# A nanobody interface with a SAR202 cluster thioesterase

The starting design is a 117-residue nanobody (VHH) modelled against a face made mostly of β-strands on its target, a thioesterase from the SAR202 cluster.

Target: MNNNSDQLTRNVTPGLAGEMATIVSEKNRAPHVPVFSTPSLVALFEGASARALEGYLPPGFTSVGFEVNIRHLGPAPIGATVKATSAVSRLDGKKVYFVVEAWCGSKKIGDGTHSRALVPERFGNDKRQL

Starting design: EVQLVESGGGLVQPGGSLRLSCVGSGRTDSIIAMGWYRQAPGQEPEFLARIYGGGFTNYADSVKGRFTISRDLAKSTVYLQMDYLKPEDTAVYYCNALIYTRNKEAWGQGTQVTVSS

Predicted starting complex, target first:
Amino acid sequence: MNNNSDQLTRNVTPGLAGEMATIVSEKNRAPHVPVFSTPSLVALFEGASARALEGYLPPGFTSVGFEVNIRHLGPAPIGATVKATSAVSRLDGKKVYFVVEAWCGSKKIGDGTHSRALVPERFGNDKRQL
Amino acid sequence: EVQLVESGGGLVQPGGSLRLSCVGSGRTDSIIAMGWYRQAPGQEPEFLARIYGGGFTNYADSVKGRFTISRDLAKSTVYLQMDYLKPEDTAVYYCNALIYTRNKEAWGQGTQVTVSS
Repeated sequence: MNNNSDQLTRNVTPGLAGEMATIVSEKNRAPHVPVFSTPSLVALFEGASARALEGYLPPGFTSVGFEVNIRHLGPAPIGATVKATSAVSRLDGKKVYFVVEAWCGSKKIGDGTHSRALVPERFGNDKRQL
Repeated sequence: EVQLVESGGGLVQPGGSLRLSCVGSGRTDSIIAMGWYRQAPGQEPEFLARIYGGGFTNYADSVKGRFTISRDLAKSTVYLQMDYLKPEDTAVYYCNALIYTRNKEAWGQGTQVTVSS
């Protein structure tokens, strides 16, 4: 299947990857047990996905999360390092799809898919004249 | 469909080295990453290393600095160079591929590595 020659995704290809790691702490633990929280795992997957795109989008563009479909397969205790990786699997218009995985040491503690929509940054440049 | 075949396992003394190979065939254009796991008897599978289509690599802490993953894109082949082997590295080593279309993962049949004096 030929890629669309859309200007927004011309430098984004399957296999492009990024990573992000965090240390489990009181700030990112689950509220009721001292292990890495599912919302924090989602945030880590989003971060890894954004890093995979860093430098590959046109000037003035960024990405925002569109879909998250993941499994939280195992715990990571306070003090442990969790590393997430994200790799582009396919493109669909202005959406980029990722396969994501997360590890605590050698044990996979999460996996799934994520997609991000490419959007302009100009909304953050709201300047008001008084 | 993707098929993976490992080779290069065997018996090695502690402190020695081995290089595993994994050749992919079939629909290799659907592979976004290739990697290695191992499993010793009575233990859960252990992730070791992965290399992504863009060249990015990820290593488990237990093997970082001793094991090196690499690839030959023309041959659809991934390698695992294992140095400074220890008895605890004894296991069956499996090649693995991440595939986004039909199956999330494809697996080889494994190759035995035994580190013993």

The structures are computed, as is every verdict on whether a mutation strengthens, weakens or preserves binding; nothing here is measured. Numbering runs sequentially along each chain and follows no antibody scheme.

In the binder's CDR2, Tyr52, Phe56 and Asn58 lie across the target strands, Gly54 makes a backbone hydrogen bond with target Gly15, and Arg50 forms a salt bridge with target Glu101. Binder Ile32 in CDR1 and Tyr100 in CDR3 rest against target Ser89, while framework residues Glu46 and Phe47 meet the patch around target Trp103 and Ser106. Binder Glu105 pairs with target Lys108.

Each mutant is built on and compared with the incumbent, the best design up to that point.

## CDR2 and the interface tyrosines

Tyr52Thr+Gly53Thr+Phe56Lys alters CDR2, where Tyr52 lies on target Ala17 and Ala87 and hydrogen-bonds to Thr85, Gly53 grazes target Gly15, and Phe56 covers target Ala17, Gly18 and Glu19. Introduced into the starting design, these mutations produce a large loss in predicted binding. The mutant has no reliable modelled placement. Losing aromatic cover over small target residues is a plausible cause, though no single mutation can be blamed.

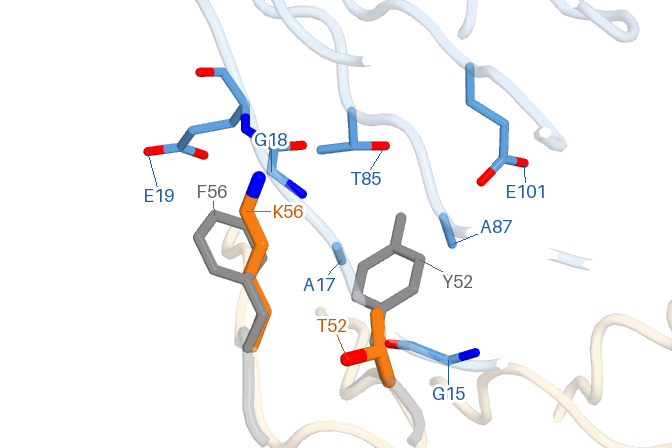
Tyr52Thr and Phe56Lys overlaid on the earlier pose, with old side chains gray, new ones orange, and target residues including Ala17, Glu19 and Thr85 blue. Dashes in these pictures mark polar contacts in a single prediction; the text counts only contacts that most of the models share.

Tyr100Phe removes the hydroxyl from the CDR3 residue resting on target Ser89. For this mutant, the predicted strength of binding shrinks, and Tyr100 stays. The new ring contacts target Ser89 and Arg90, so lost packing is not the explanation; these polar surroundings may prefer a side chain with a polar tip.

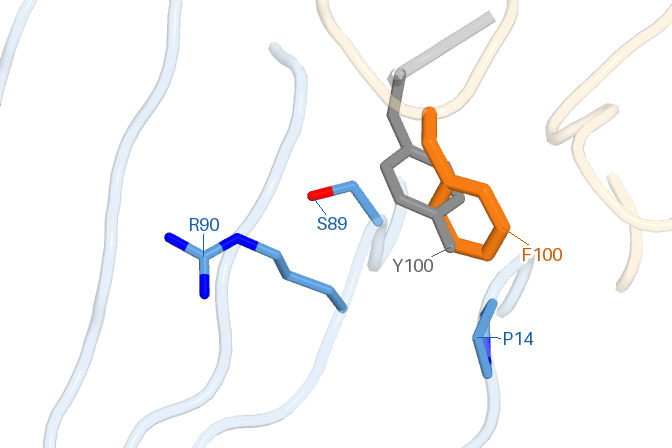
Tyr100Phe beside target Pro14, Ser89 and Arg90.

Tyr52Asn puts a short amide in place of the ring that spans target Ala17, Thr85 and Ala87. Of the incumbent and this mutant, the better predicted binder is the incumbent, by far. No dependable complex emerges. Asparagine can form hydrogen bonds, but probably lacks the reach and surface to serve the threonine and both alanines.

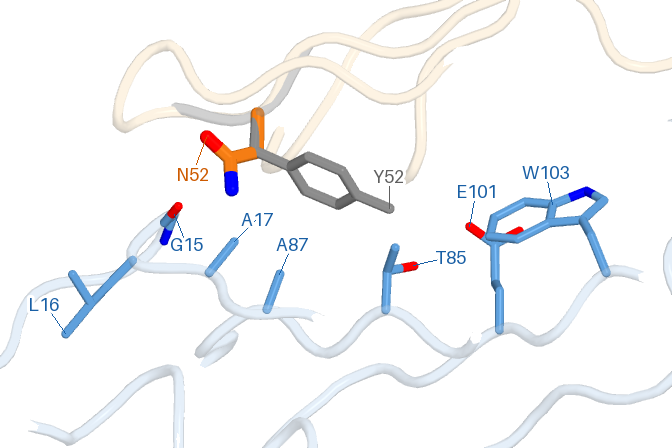
Tyr52Asn overlaid on the earlier pose, near target Ala17, Thr85 and Ala87.

Gly53Leu adds a side chain where CDR2 only brushes target Gly15. In this binder, the mutation boosts predicted binding and is carried forward. Leu53 lightly touches target Pro14 and Gly15, and binder Phe47 gains a further backbone hydrogen bond to target Ser106. With so little new local contact, the benefit may come from restraining a flexible loop.

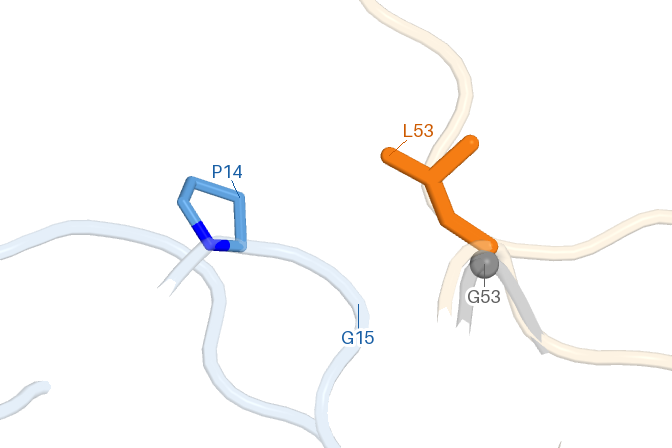
Gly53Leu next to target Pro14 and Gly15.

## Around target Ser89 and Lys83

Ile32Leu+Ala33Gly changes CDR1, where Ile32 now leans on target Val99 and Ala33 has no lasting target contact. For this pair, predicted binding is higher, and the mutant becomes the incumbent. Leu32 reaches target Ala87, Ser89 and Val99, while Gly33 stays out of contact. Binder Tyr52 gains a hydrogen bond to target Glu101, as does the backbone of binder Tyr59 to target Lys83. Leucine may fit the patch better, or glycine may let the loop settle; their effects are not separated.

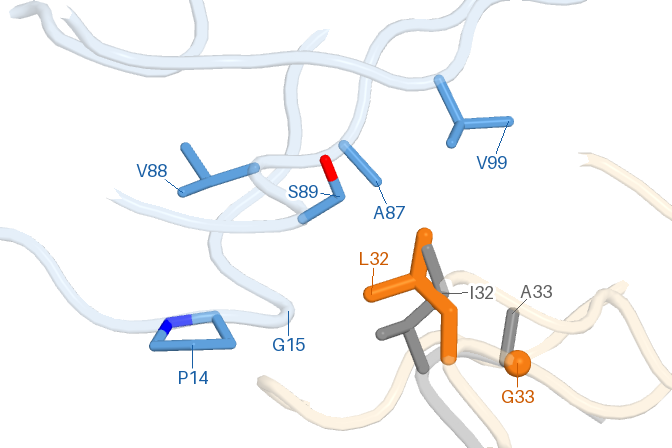
Ile32Leu+Ala33Gly with target Ala87, Ser89 and Val99.

Tyr59Phe alters the CDR2 residue whose backbone now bonds to target Lys83. Introduced into the incumbent, it produces essentially no net change in predicted binding and is not adopted. Phe59 only skims that lysine, which suggests that neither the hydroxyl nor the backbone bond contributes much.

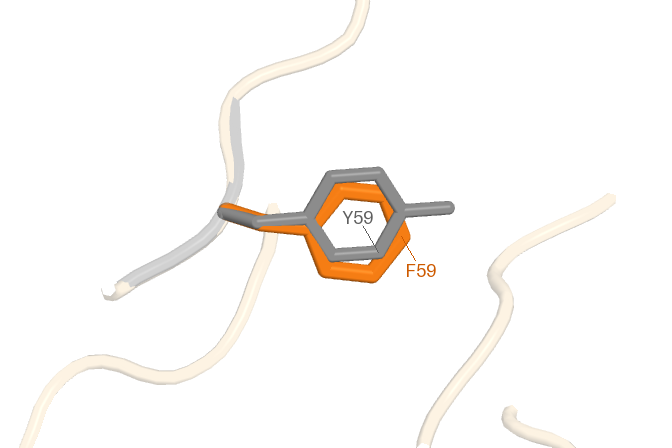
Tyr59Phe, with no target residue near enough to be drawn.

Leu32Phe places a ring where leucine nestles against target Ala87, Ser89 and Val99. The predicted strength of binding shrinks sharply, so Leu32 remains. The mutant cannot be positioned with confidence. A site that accepts isoleucine and leucine is probably too tight for a larger, rigid ring.

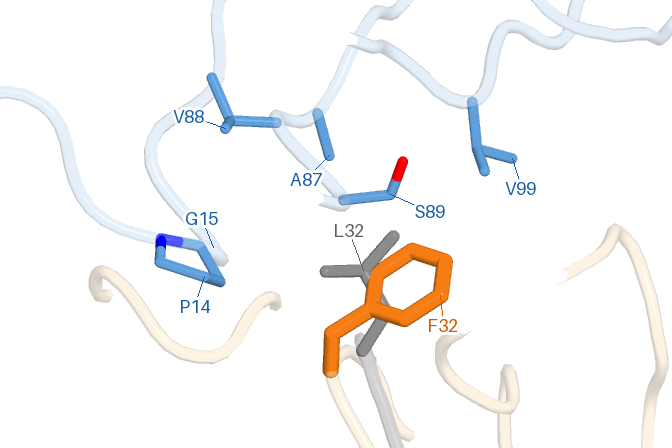
Leu32Phe facing target Ala87, Ser89 and Val99.

Leu32Phe+Tyr100Arg combines that ring with a replacement for the tyrosine on target Ser89. Of the two designs, the incumbent is expected to be much the better binder. There is again no trustworthy pose. Since Leu32Phe does comparable damage alone, this says little about arginine at binder position 100.

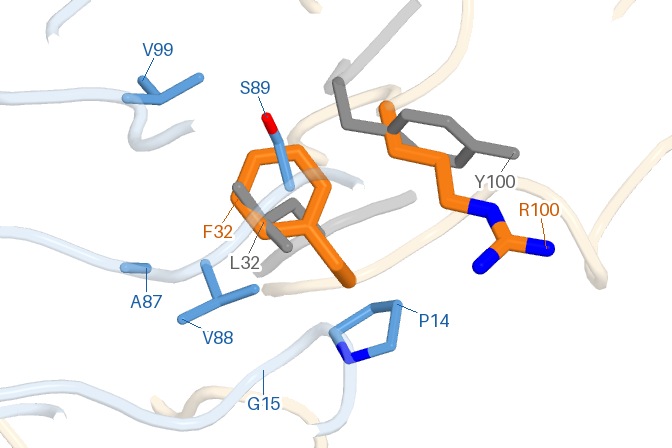
Leu32Phe+Tyr100Arg near target Pro14, Ala87, Ser89 and Val99.

Tyr100Lys exchanges the same tyrosine on target Ser89 for a flexible, charged side chain. In this binder, it boosts predicted binding and is kept. Lys100 makes only glancing contact with target Pro14, Ser89 and Val99, so tighter packing does not explain the gain. Together with Tyr100Phe, the result suggests that polarity matters more here than an aromatic ring.

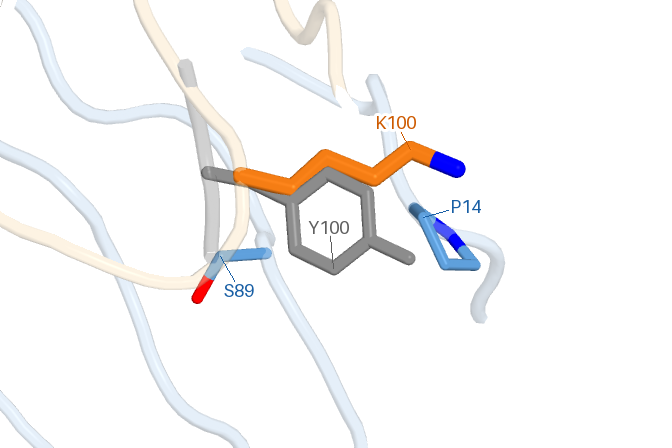
Tyr100Lys beside target Pro14 and Ser89.

## The loops across the target strands

Arg50Lys+Leu53Phe+Leu98Arg changes the arginine paired with target Glu101, the leucine now settled on target Gly15, and a CDR3 leucine lying against target Val99 and Glu101. For this combination, computed binding is far lower, and the incumbent stands. No convincing pose is found. A shorter salt-bridge partner, a bulkier CDR2 or a charge pressed against valine could each be responsible.

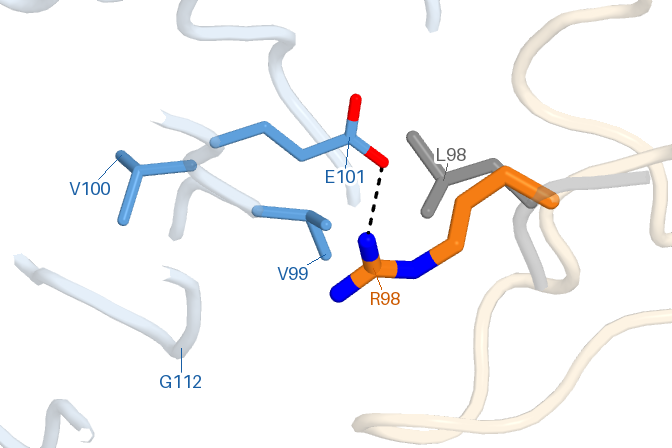
Leu98Arg with target Val99, Glu101 and Gly112.

In Thr57Ile+Asn58His+Asn103Gly, the original Thr57 has no stable target contact, Asn58 hydrogen-bonds to target Lys83 and touches Thr85, and CDR3 Asn103 lies against target Asp111 and Gly112. Introduced together, the mutations produce about no net change in predicted binding and are set aside. Ile57 remains uninvolved, His58 contacts target Lys83, Thr85 and Trp103, and Gly103 grazes target Val99. The hydrogen bonds from binder Tyr52 to target Glu101 and from binder Tyr59 to target Lys83 disappear, perhaps cancelling the new packing.

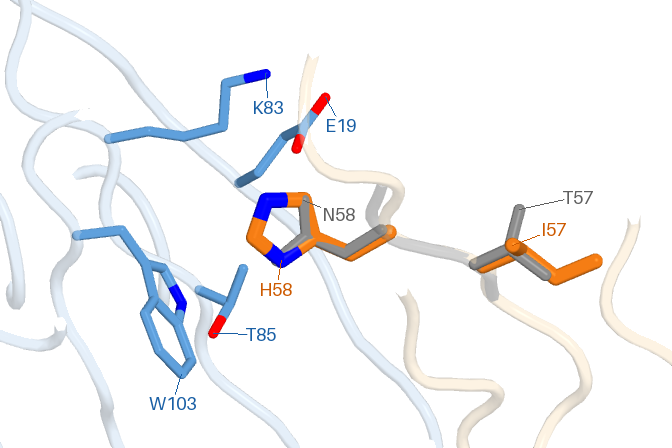
Thr57Ile and Asn58His near target Lys83, Thr85 and Trp103.

Leu98Asn+Glu105Lys replaces the leucine on target Val99 and Glu101, along with the CDR3 glutamate that pairs with target Lys108 but sits near the acidic target residues Glu101 and Asp111. Predicted binding strength falls steeply, and neither mutation is retained. The complex is too uncertain to read contacts from. Reversing the charge might relieve the acidic repulsion, but it would also set lysine against lysine, while asparagine gives up hydrophobic surface.

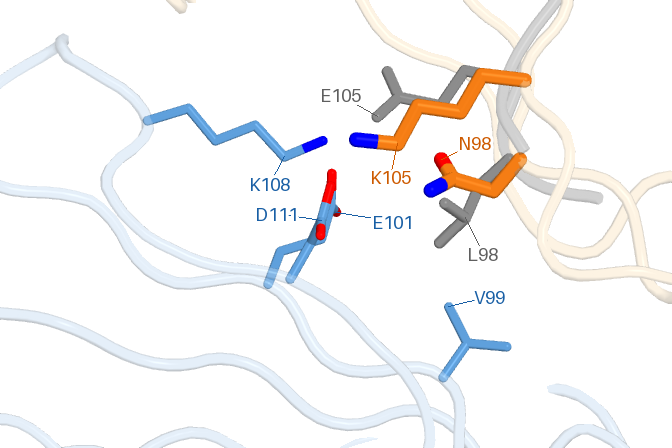
Leu98Asn+Glu105Lys overlaid on the earlier pose, with target Val99, Glu101, Lys108 and Asp111.

Arg50Phe+Tyr52Lys+Leu98Phe changes side chains that converge on target Glu101 through a salt bridge, a hydrogen bond and packing, respectively. Between incumbent and mutant, the prediction favors the incumbent by a wide margin. The mutant finds no well-defined pose, plausibly because this network and the tyrosine's cover of target Ala17 and Ala87 go at once.

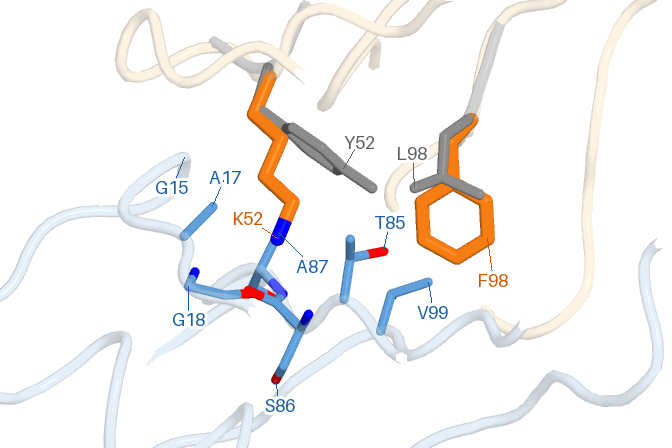
Tyr52Lys and Leu98Phe overlaid on the earlier pose, near target Ala17, Thr85, Ala87 and Val99.

Thr57Ile+Ile99Phe+Asn103Gly revisits the noncontacting Thr57 and the asparagine on target Asp111 and Gly112, and also changes CDR3 Ile99, which just reaches target Val99. In this binder, the combination boosts predicted binding, and all three mutations are carried forward. Ile57 still has no steady contact, and Phe99 and Gly103 only brush target Val99, but framework Tyr37 now rests on target Trp103. The gain may therefore reflect a shift in how the nanobody sits. Ile99Phe cannot take sole credit, because the earlier mutant with Thr57Ile and Asn103Gly also carries Asn58His.

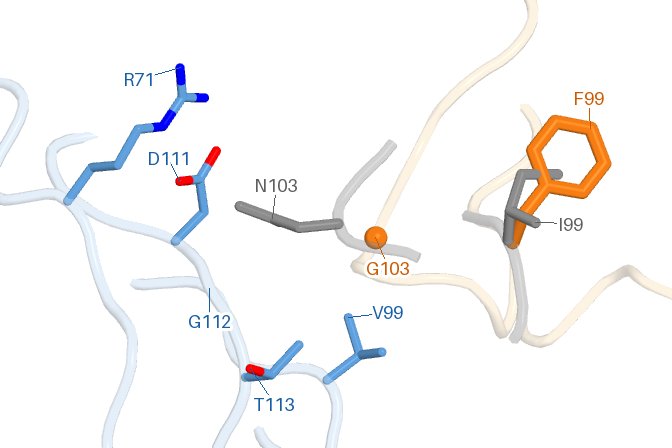
Ile99Phe and Asn103Gly with target Val99, Asp111 and Gly112.

Leu98Phe, now alone, enlarges the side chain lying on target Val99 and Glu101. For this mutant, predicted binding is much lower, and leucine stays. Phe98 keeps its contact with target Val99 but loses Glu101. Binder Tyr37 leaves target Trp103, and binder Phe47 loses packing and a backbone hydrogen bond at target Ser106. Binder Arg102 meets target Gly112 but also nears the like-charged target Arg71. The ring seems to lever the framework out of position.

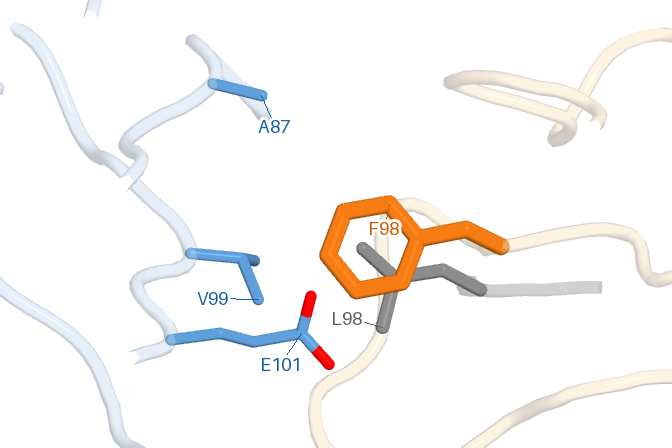
Leu98Phe beside target Ala87, Val99 and Glu101.

Leu32His+Tyr52Phe+Lys100Phe replaces the leucine on target Ala87, Ser89 and Val99, the tyrosine bonded to target Thr85 and Glu101, and the lysine loosely touching target Ser89. Introduced into the incumbent, the set produces a large loss in predicted binding and is dropped. No credible pose results. A ring at binder position 32 and phenylalanine at 100 both echo earlier losses, so the value of the Tyr52 hydroxyl remains unresolved.

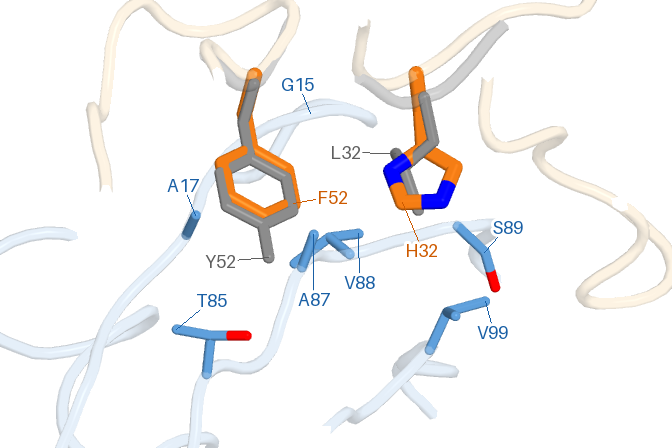
Leu32His and Tyr52Phe near target Ala17, Thr85, Ala87 and Val99.

## The whole interface

The best design overall carries Ile32Leu+Ala33Gly+Gly53Leu+Thr57Ile+Ile99Phe+Tyr100Lys+Asn103Gly. It is predicted to bind far better than the starting design, and its interface is modelled with confidence.

Final design: EVQLVESGGGLVQPGGSLRLSCVGSGRTDSILGMGWYRQAPGQEPEFLARIYLGGFINYADSVKGRFTISRDLAKSTVYLQMDYLKPEDTAVYYCNALFKTRGKEAWGQGTQVTVSS

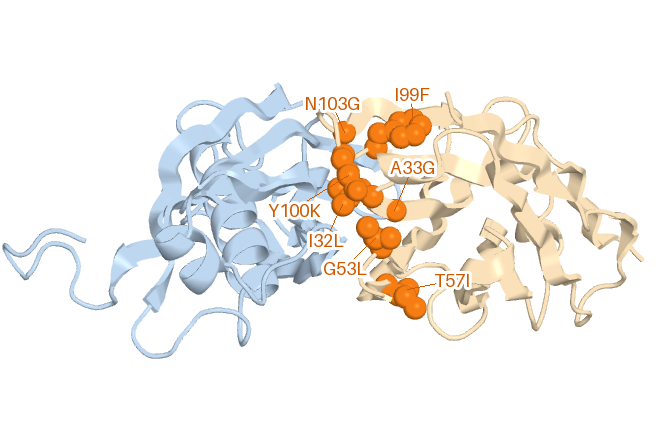
The final complex, with the target pale blue, the binder pale orange, and side chains that differ from the start shown as orange spheres.

The predictions favor a binder with closely fitted side chains over the target's small and aliphatic strand residues. Single mutations give the clearest support to Leu32 on target Ala87, Ser89 and Val99, to Leu98 on target Val99 and Glu101, and to Tyr52, which covers target Ala17 and Ala87 while bonding to Thr85 and Glu101. Where contact is lighter, they prefer leucine to glycine at binder position 53 and lysine to an aromatic residue at 100. Binder position 59 accepts tyrosine or phenylalanine.

The favored model also has salt bridges from binder Arg50, Glu105 and Glu44 to target Glu101, Lys108 and Lys107, respectively. Binder Phe56 covers target Ala17 through Glu19, and framework Tyr37 and Phe47 meet target Trp103, although none of these residues is tested alone.

The predictions argue against phenylalanine at binder positions 32, 98 and 100, and against shortening Tyr52. More tentatively, since the evidence comes from combined mutations, they also discourage polar residues at binder position 98 and disruption of the salt bridges made by Arg50 and Glu105.